The target is the bacterial UPF0225 protein Thivi_0852.

Target sequence: MTRQSSTACPCGSGQSYEACCGPFLAGATLPPTAESLMRSRYSAFVRNDVEYLRATWHPATCPRDLAPDASTRWIGLKILSTEAGGPNDGQGSVEFVARYKVQGRAHRLRERSRFVRDEGQWRYLDGELAV

Starting binder: QYNIPEEYRLSPKEKEEARKRYYEVFKQMGLDNGLSKKKAKKTAKKILEALKKSKNPELRFLYEHGRGFGMNIPADLVKLLDEAAQ

Here is the predicted structure of the unmutated complex.
Amino acid sequence: MTRQSSTACPCGSGQSYEACCGPFLAGATLPPTAESLMRSRYSAFVRNDVEYLRATWHPATCPRDLAPDASTRWIGLKILSTEAGGPNDGQGSVEFVARYKVQGRAHRLRERSRFVRDEGQWRYLDGELAV
Amino acid sequence: QYNIPEEYRLSPKEKEEARKRYYEVFKQMGLDNGLSKKKAKKTAKKILEALKKSKNPELRFLYEHGRGFGMNIPADLVKLLDEAAQ
Repeated sequence: MTRQSSTACPCGSGQSYEACCGPFLAGATLPPTAESLMRSRYSAFVRNDVEYLRATWHPATCPRDLAPDASTRWIGLKILSTEAGGPNDGQGSVEFVARYKVQGRAHRLRERSRFVRDEGQWRYLDGELAV
Repeated sequence: QYNIPEEYRLSPKEKEEARKRYYEVFKQMGLDNGLSKKKAKKTAKKILEALKKSKNPELRFLYEHGRGFGMNIPADLVKLLDEAAQ
């Protein structure tokens, strides 16, 4: 359990982890927007926080045996755009590029993800890959 | 396992278009990984077949609906790209 008091947030917002995704992963507060949820889920992947990932995944689409490969090293996130997903919306989408390494090879993932808000909680529903 | 609410379900036409996008995406991933155009096409087809025939029903479902992985990336996908890039 590594303390992250002054470390930049993995999500690339430019804020410290404690000022950005940390409170969300700790359960102290809920992400208010689809973008903030997306950033927090990226940080959860970086930290292999499976409990947070399951909790923020829509139950209709959550993998039964969610176990991200620990050999995957996430090295960056860039949010390209959002559509809806604001504090008063019930749905939203976030398009992003995430970069990662496996066995020393760098790879790029681009996805437009859909998020829905149920009883005040944003959850990942699904997405589609993009070129 | 997947019980997507009806209002979010894709039509048959939308699924077909999403699967076509899958091919283009995997082809581009191969090109980004340094493959020739010919190898990238071949590798994309291999990845599609691997998803379609996966013993993991969740991967088959994602293929059938053309959905992304939510950053839960299949290890076999990366393996196929790395093998083709030899």

Every structure and binding outcome here is a computed prediction, with no affinity measurement behind it.

What does Ile4Leu/Tyr8Ser/Asp32Tyr do to the starting binder? The modelled interaction gets much weaker. In the binder's opening loop, Ser8 hydrogen-bonds to target Asp126 but gives up tyrosine's contacts with target Gln91, Val116 and Leu125, while Leu4 only grazes target Thr61. Tyr32, in helix 1, loses the salt bridge to target Arg108. Any of these losses could contribute.

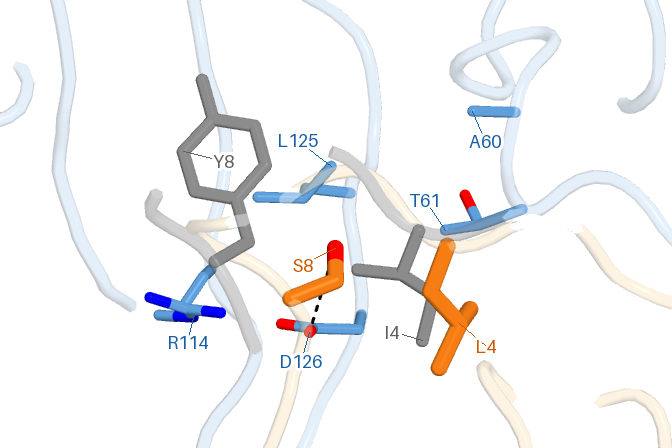
Tyr8Ser and Ile4Leu near target Thr61, Leu125 and Asp126, with old side chains gray (overlaid on the new pose), new ones orange and target residues blue. Each close-up shows one of several predicted models, with close polar atoms joined by dashes; the text counts only contacts that most of the models share.

How does Pro5Ala/Glu58Lys fare? Predicted binding weakens. In helix 3, Lys58 turns a like-charge encounter with target Asp65 into a salt bridge, but abandons target Pro63 and Arg64. Ala5 loses proline's contact with target His58. The favorable charge pair apparently cannot repay the lost packing.

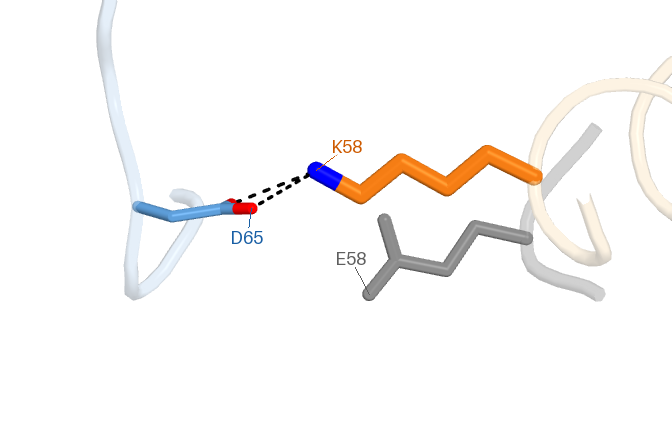
Glu58Lys beside target Asp65, with the old binder overlaid on the new pose.

What about three aromatic rings, in Glu58Tyr/Gly68Tyr/Val78Phe? The modelled interaction is weaker. Tyr68 reaches target Leu109 and Leu129, but neighboring binder Phe69 shifts away from Leu129. Tyr58 loses target Arg64, and Phe78 hardly meets target Val102, which valine rested against. The added bulk seems to displace existing contacts.

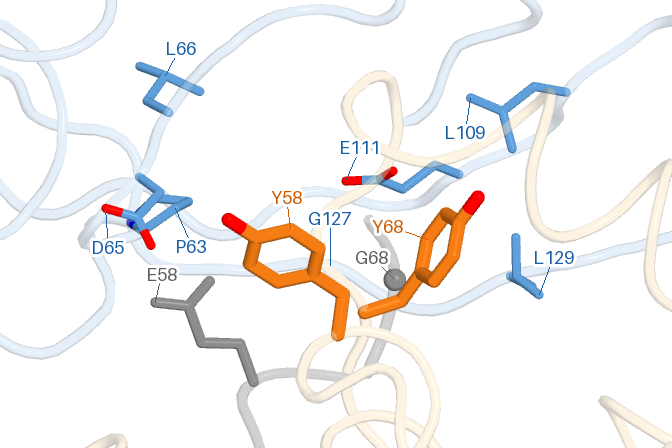
Gly68Tyr and Glu58Tyr with target Pro63, Leu109 and Leu129.

Where does Asn3Trp/Tyr8Glu/Val25Ile lead? To a weaker modelled interaction. Trp3 keeps the backbone hydrogen bond to target Ala60, and Ile25 retains valine's partners. Glu8 forms a salt bridge with target Arg114, but sits near the like-charged target Asp126 and leaves the hydrophobic patch, making it the likeliest cause.

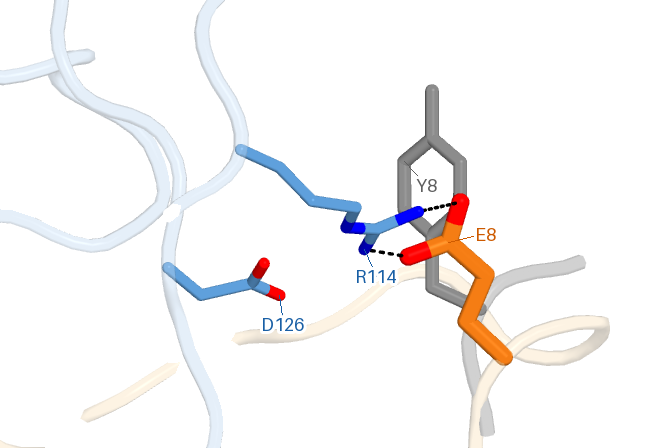
Tyr8Glu with target Arg114 and Asp126, the old binder overlaid on the new pose.

And Tyr8Phe/Asp32Glu? Predicted binding holds steady, and the starting design remains the running best. Phe8 still covers target Val116 and Leu125, and Glu32 preserves the salt bridge to target Arg108. Tyrosine's hydroxyl appears dispensable.

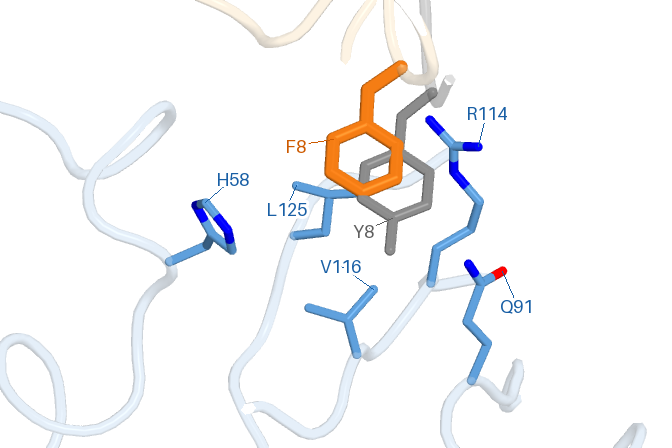
Tyr8Phe beside target Val116 and Leu125.

What happens with Met71Trp/Asp82Thr, both in helix 4? The modelled interaction is about as strong as before, so neither mutation is kept. Trp71 stays in the aromatic pocket of target Tyr42, Phe45 and Phe96, trading contact with target Trp74 for Met38 and a hydrogen bond to Glu111. Thr82 drops the salt bridge to target Arg105. These changes may cancel, or each may matter little.

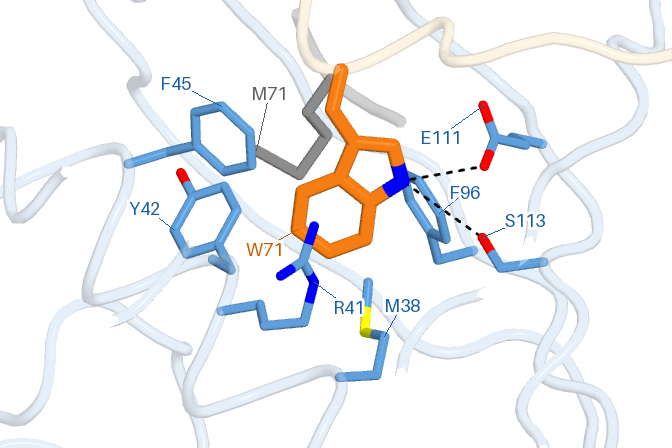
Met71Trp among target Met38, Tyr42, Phe45, Phe96 and Glu111.

How does the opening loop respond to Gln1Trp/Tyr8Leu? The interaction is predicted to weaken. Trp1 loses glutamine's hydrogen bond to the backbone of target Cys62 and its contact with target Arg64. Leu8 retains only target Leu125, suggesting that leucine cannot span the patch as a ring does.

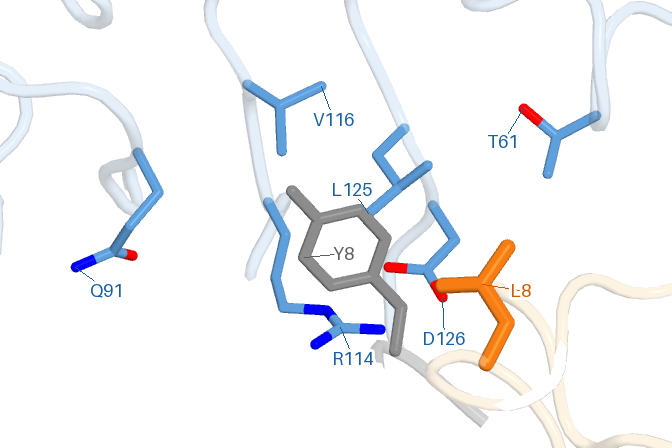
Tyr8Leu near target Arg114, Val116 and Leu125.

What comes of Gln28Arg/Ile73Ser/Ala85Val? The modelled interaction gets stronger, and this variant becomes the running best. Arg28 touches target Val131 as glutamine did, Ser73 gives up target Trp74 and Tyr100, and Val85 has no lasting partner. These contacts do not explain the gain. Elsewhere, binder Arg67 and Gly68 gain hydrogen bonds to target Arg112 and Tyr124, respectively, so the loop may settle better, though no single mutation can be credited.

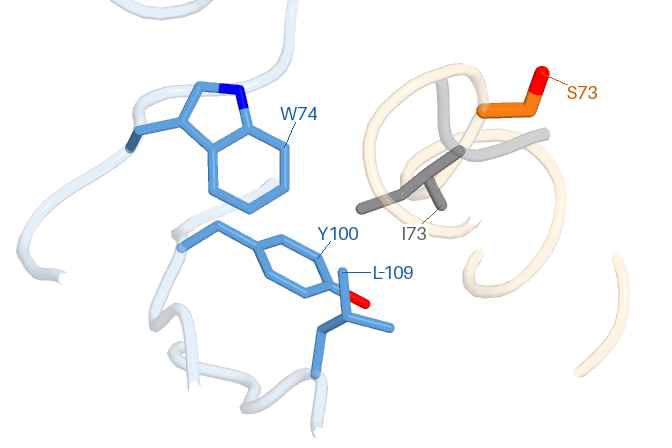
Ile73Ser with target Trp74, Tyr100 and Leu109.

On this new background, what does Asn33Tyr/Asn72Leu do? Predicted binding is essentially unchanged, and the pair is set aside. Tyr33 leans against target Arg105, and Leu72 exchanges target Trp57 for Pro63, Leu66 and Pro68. Binder Arg67 loses its hydrogen bond to target Arg112, perhaps offsetting the new packing.

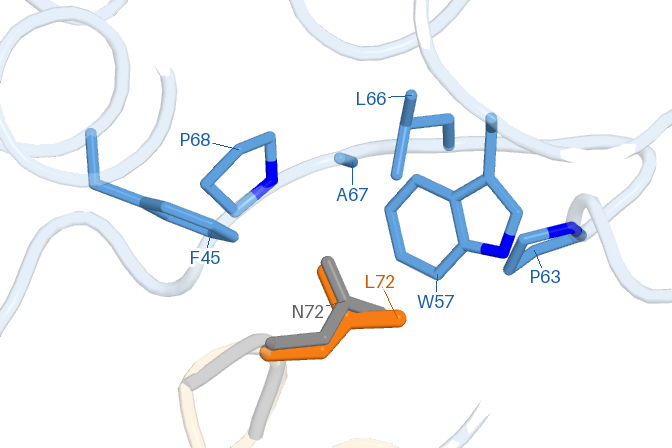
Asn72Leu near target Trp57, Pro63, Leu66 and Pro68.

What if the pairing is Asn72Leu/Pro74Ala? The modelled interaction strengthens, and both mutations join the running best. Leu72 now keeps target Trp57 while reaching Pro63, Leu66 and Pro68, a nonpolar surface suited to leucine. Ala74 loses target Thr72 but stays against target Trp74 and Tyr100. Removing proline may let helix 4 seat better, although neither mutation was tested alone.

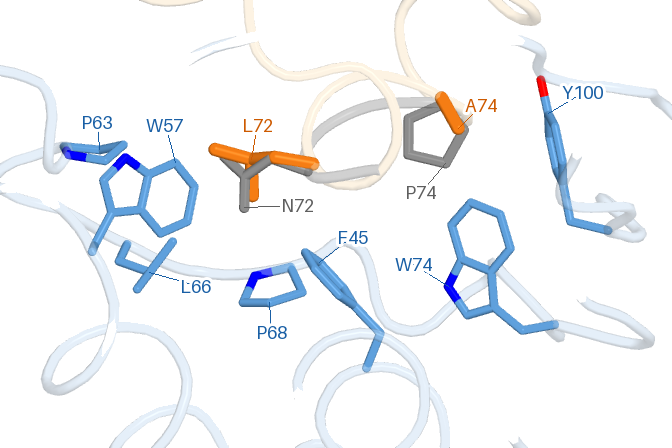
Asn72Leu and Pro74Ala with target Trp57, Pro63, Leu66, Pro68, Trp74 and Tyr100.

How does Arg28Lys/Met71Phe/Ala74His compare with the running best? It is weaker in the model. Lys28 keeps target Val131, Phe71 adds target Met38 and Ala98 to methionine's partners, and His74 hydrogen-bonds to target Thr72. These contacts leave the decline unexplained, though crowding along helix 4 is possible.

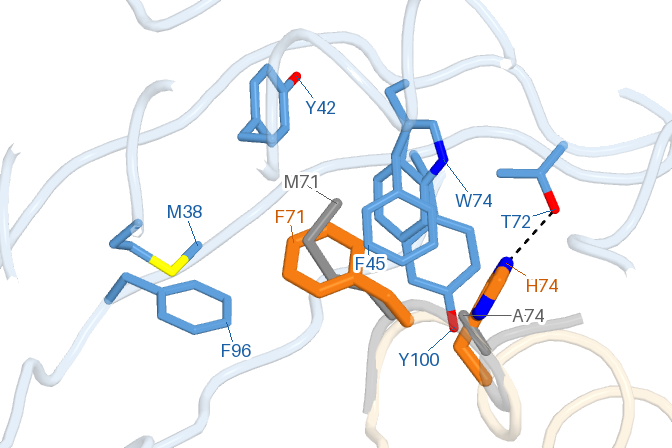
Met71Phe and Ala74His with target Met38, Tyr42, Phe45, Thr72, Trp74 and Tyr100.

What follows from Val25Leu/Phe69Lys? Predicted binding falls. Leu25 loses target Ala130. Lys69 hydrogen-bonds to the backbone of target Thr61, but places a charge beside target Trp57 and Tyr124, where a neutral ring probably fits better. Nearby, binder Arg67 loses its links to target Arg112 and Glu128.

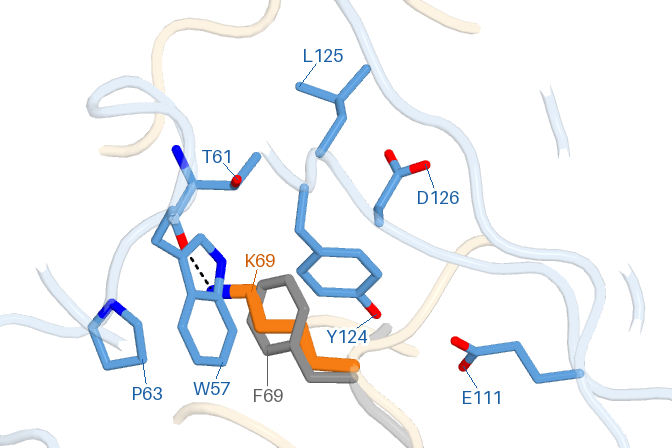
Phe69Lys with target Trp57, Thr61 and Tyr124.

How does the same loop take Arg67His/Phe69Trp? The modelled interaction gets weaker. His67 hydrogen-bonds to target Asp126, but lacks arginine's salt bridges to target Asp126 and Glu128 and its bond to the Arg112 backbone. Trp69 swaps target Thr61 for Pro63. The missing charge is a plausible cause, though the larger ring may contribute.

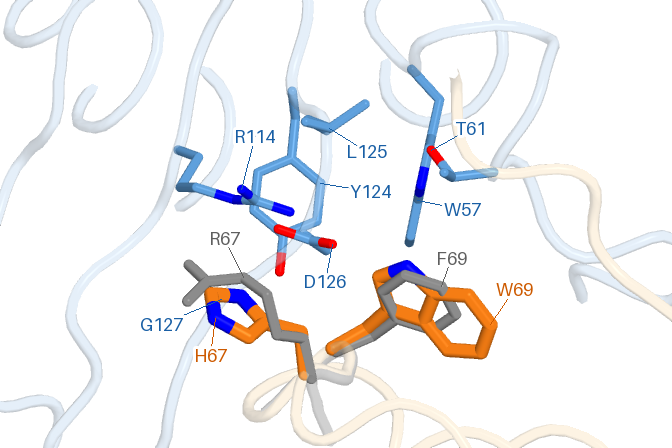
Arg67His and Phe69Trp with target Trp57, Thr61, Tyr124 and Asp126.

And with Tyr22His/Arg67Val/Ala74Leu? Binding is computed to be weaker. His22 keeps target Leu129, and Leu74 adds target Leu109, but Val67 merely rests against target Asp126 and Gly127. As with histidine, the salt bridges vanish, supporting the inference that this acidic stretch favors a long, positive side chain.

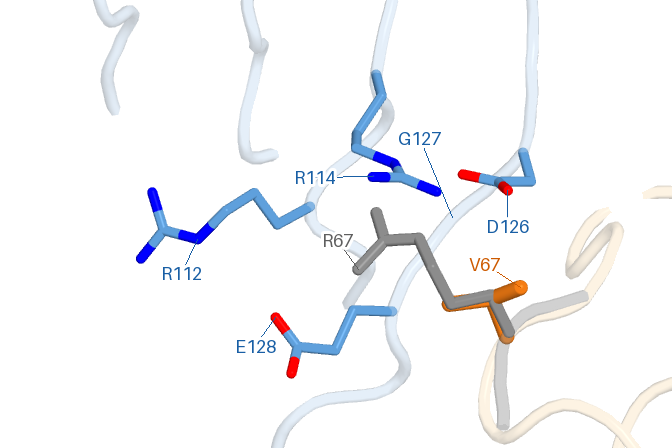
Arg67Val near target Arg112, Asp126, Gly127 and Glu128.

What is the effect of Glu24Asn/Asp82Ala? The modelled interaction stays level, and the running best stands. Binder residue 24 only brushes target Val131 in either form. Ala82 gives up the salt bridge to target Arg105, as Thr82 did, so that bridge probably contributes little.

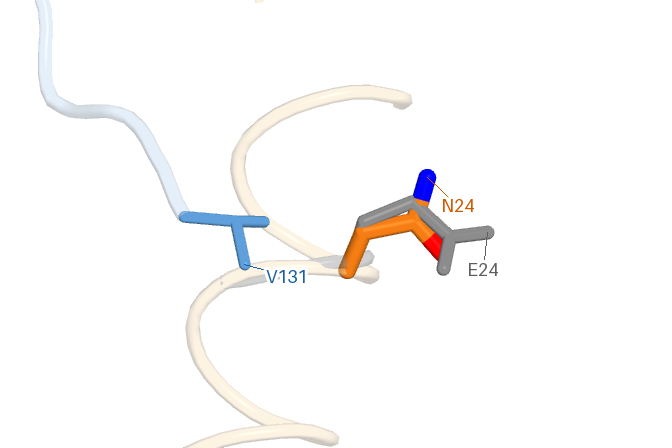
Glu24Asn beside target Val131.

What does Asn3Thr/Arg28Leu/Asp82Trp bring? A far weaker modelled interaction, with no reliable placement of the binder. Previously Asn3 skimmed target Ala60, Arg28 touched target Val131, and Asp82 paired with target Arg105. The new contacts cannot be read, so the cause remains open.

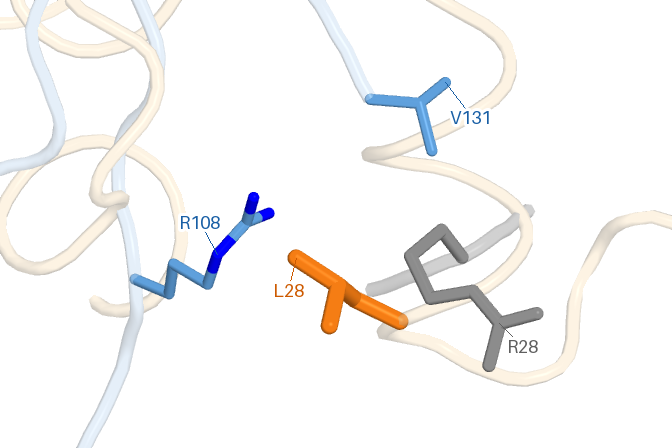
Arg28Leu near target Arg108 and Val131, with the variant overlaid on the earlier design's pose.

The best design overall carries Gln28Arg/Asn72Leu/Ile73Ser/Pro74Ala/Ala85Val. Its interface is confidently modelled, and its predicted binding is far stronger than that of the starting design.

Final binder: QYNIPEEYRLSPKEKEEARKRYYEVFKRMGLDNGLSKKKAKKTAKKILEALKKSKNPELRFLYEHGRGFGMLSAADLVKLLDEAVQ

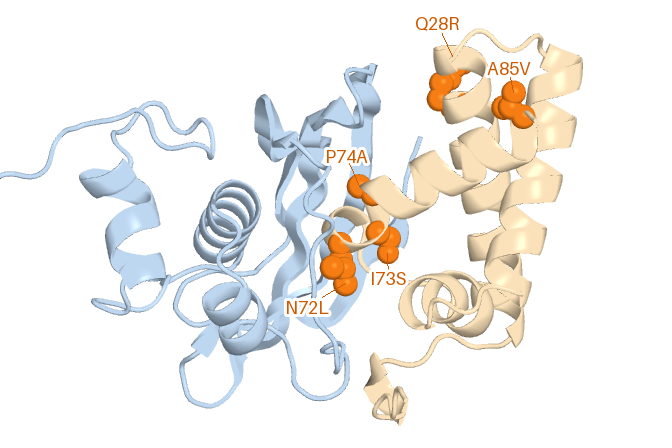
The final complex, with the target pale blue, the binder pale orange and side chains that differ from the start as orange spheres.

So what does this target want? The predictions favor a binder anchored by one loop and the start of helix 4. Binder Arg67 pairs with target Asp126 and Glu128, Gly68 and Gly70 supply backbone hydrogen bonds, and Phe69 lies against target Trp57 and Tyr124. Met71 occupies the pocket of target Tyr42, Phe45, Trp74 and Phe96, Leu72 covers the nonpolar surface from target Trp57 to Pro68, and a small Ala74 sits by target Tyr100. Farther out, the models favor an aromatic ring at binder position 8, over target Val116 and Leu125, and retain Val25 against target Leu129 to Val131.

Since mutations always came in groups, the cautions are inferences. The predictions argue against removing the charge at binder position 67, adding one at 69, putting bulk at 68 or 74, or trading established packing at 8 or 58 for a salt bridge.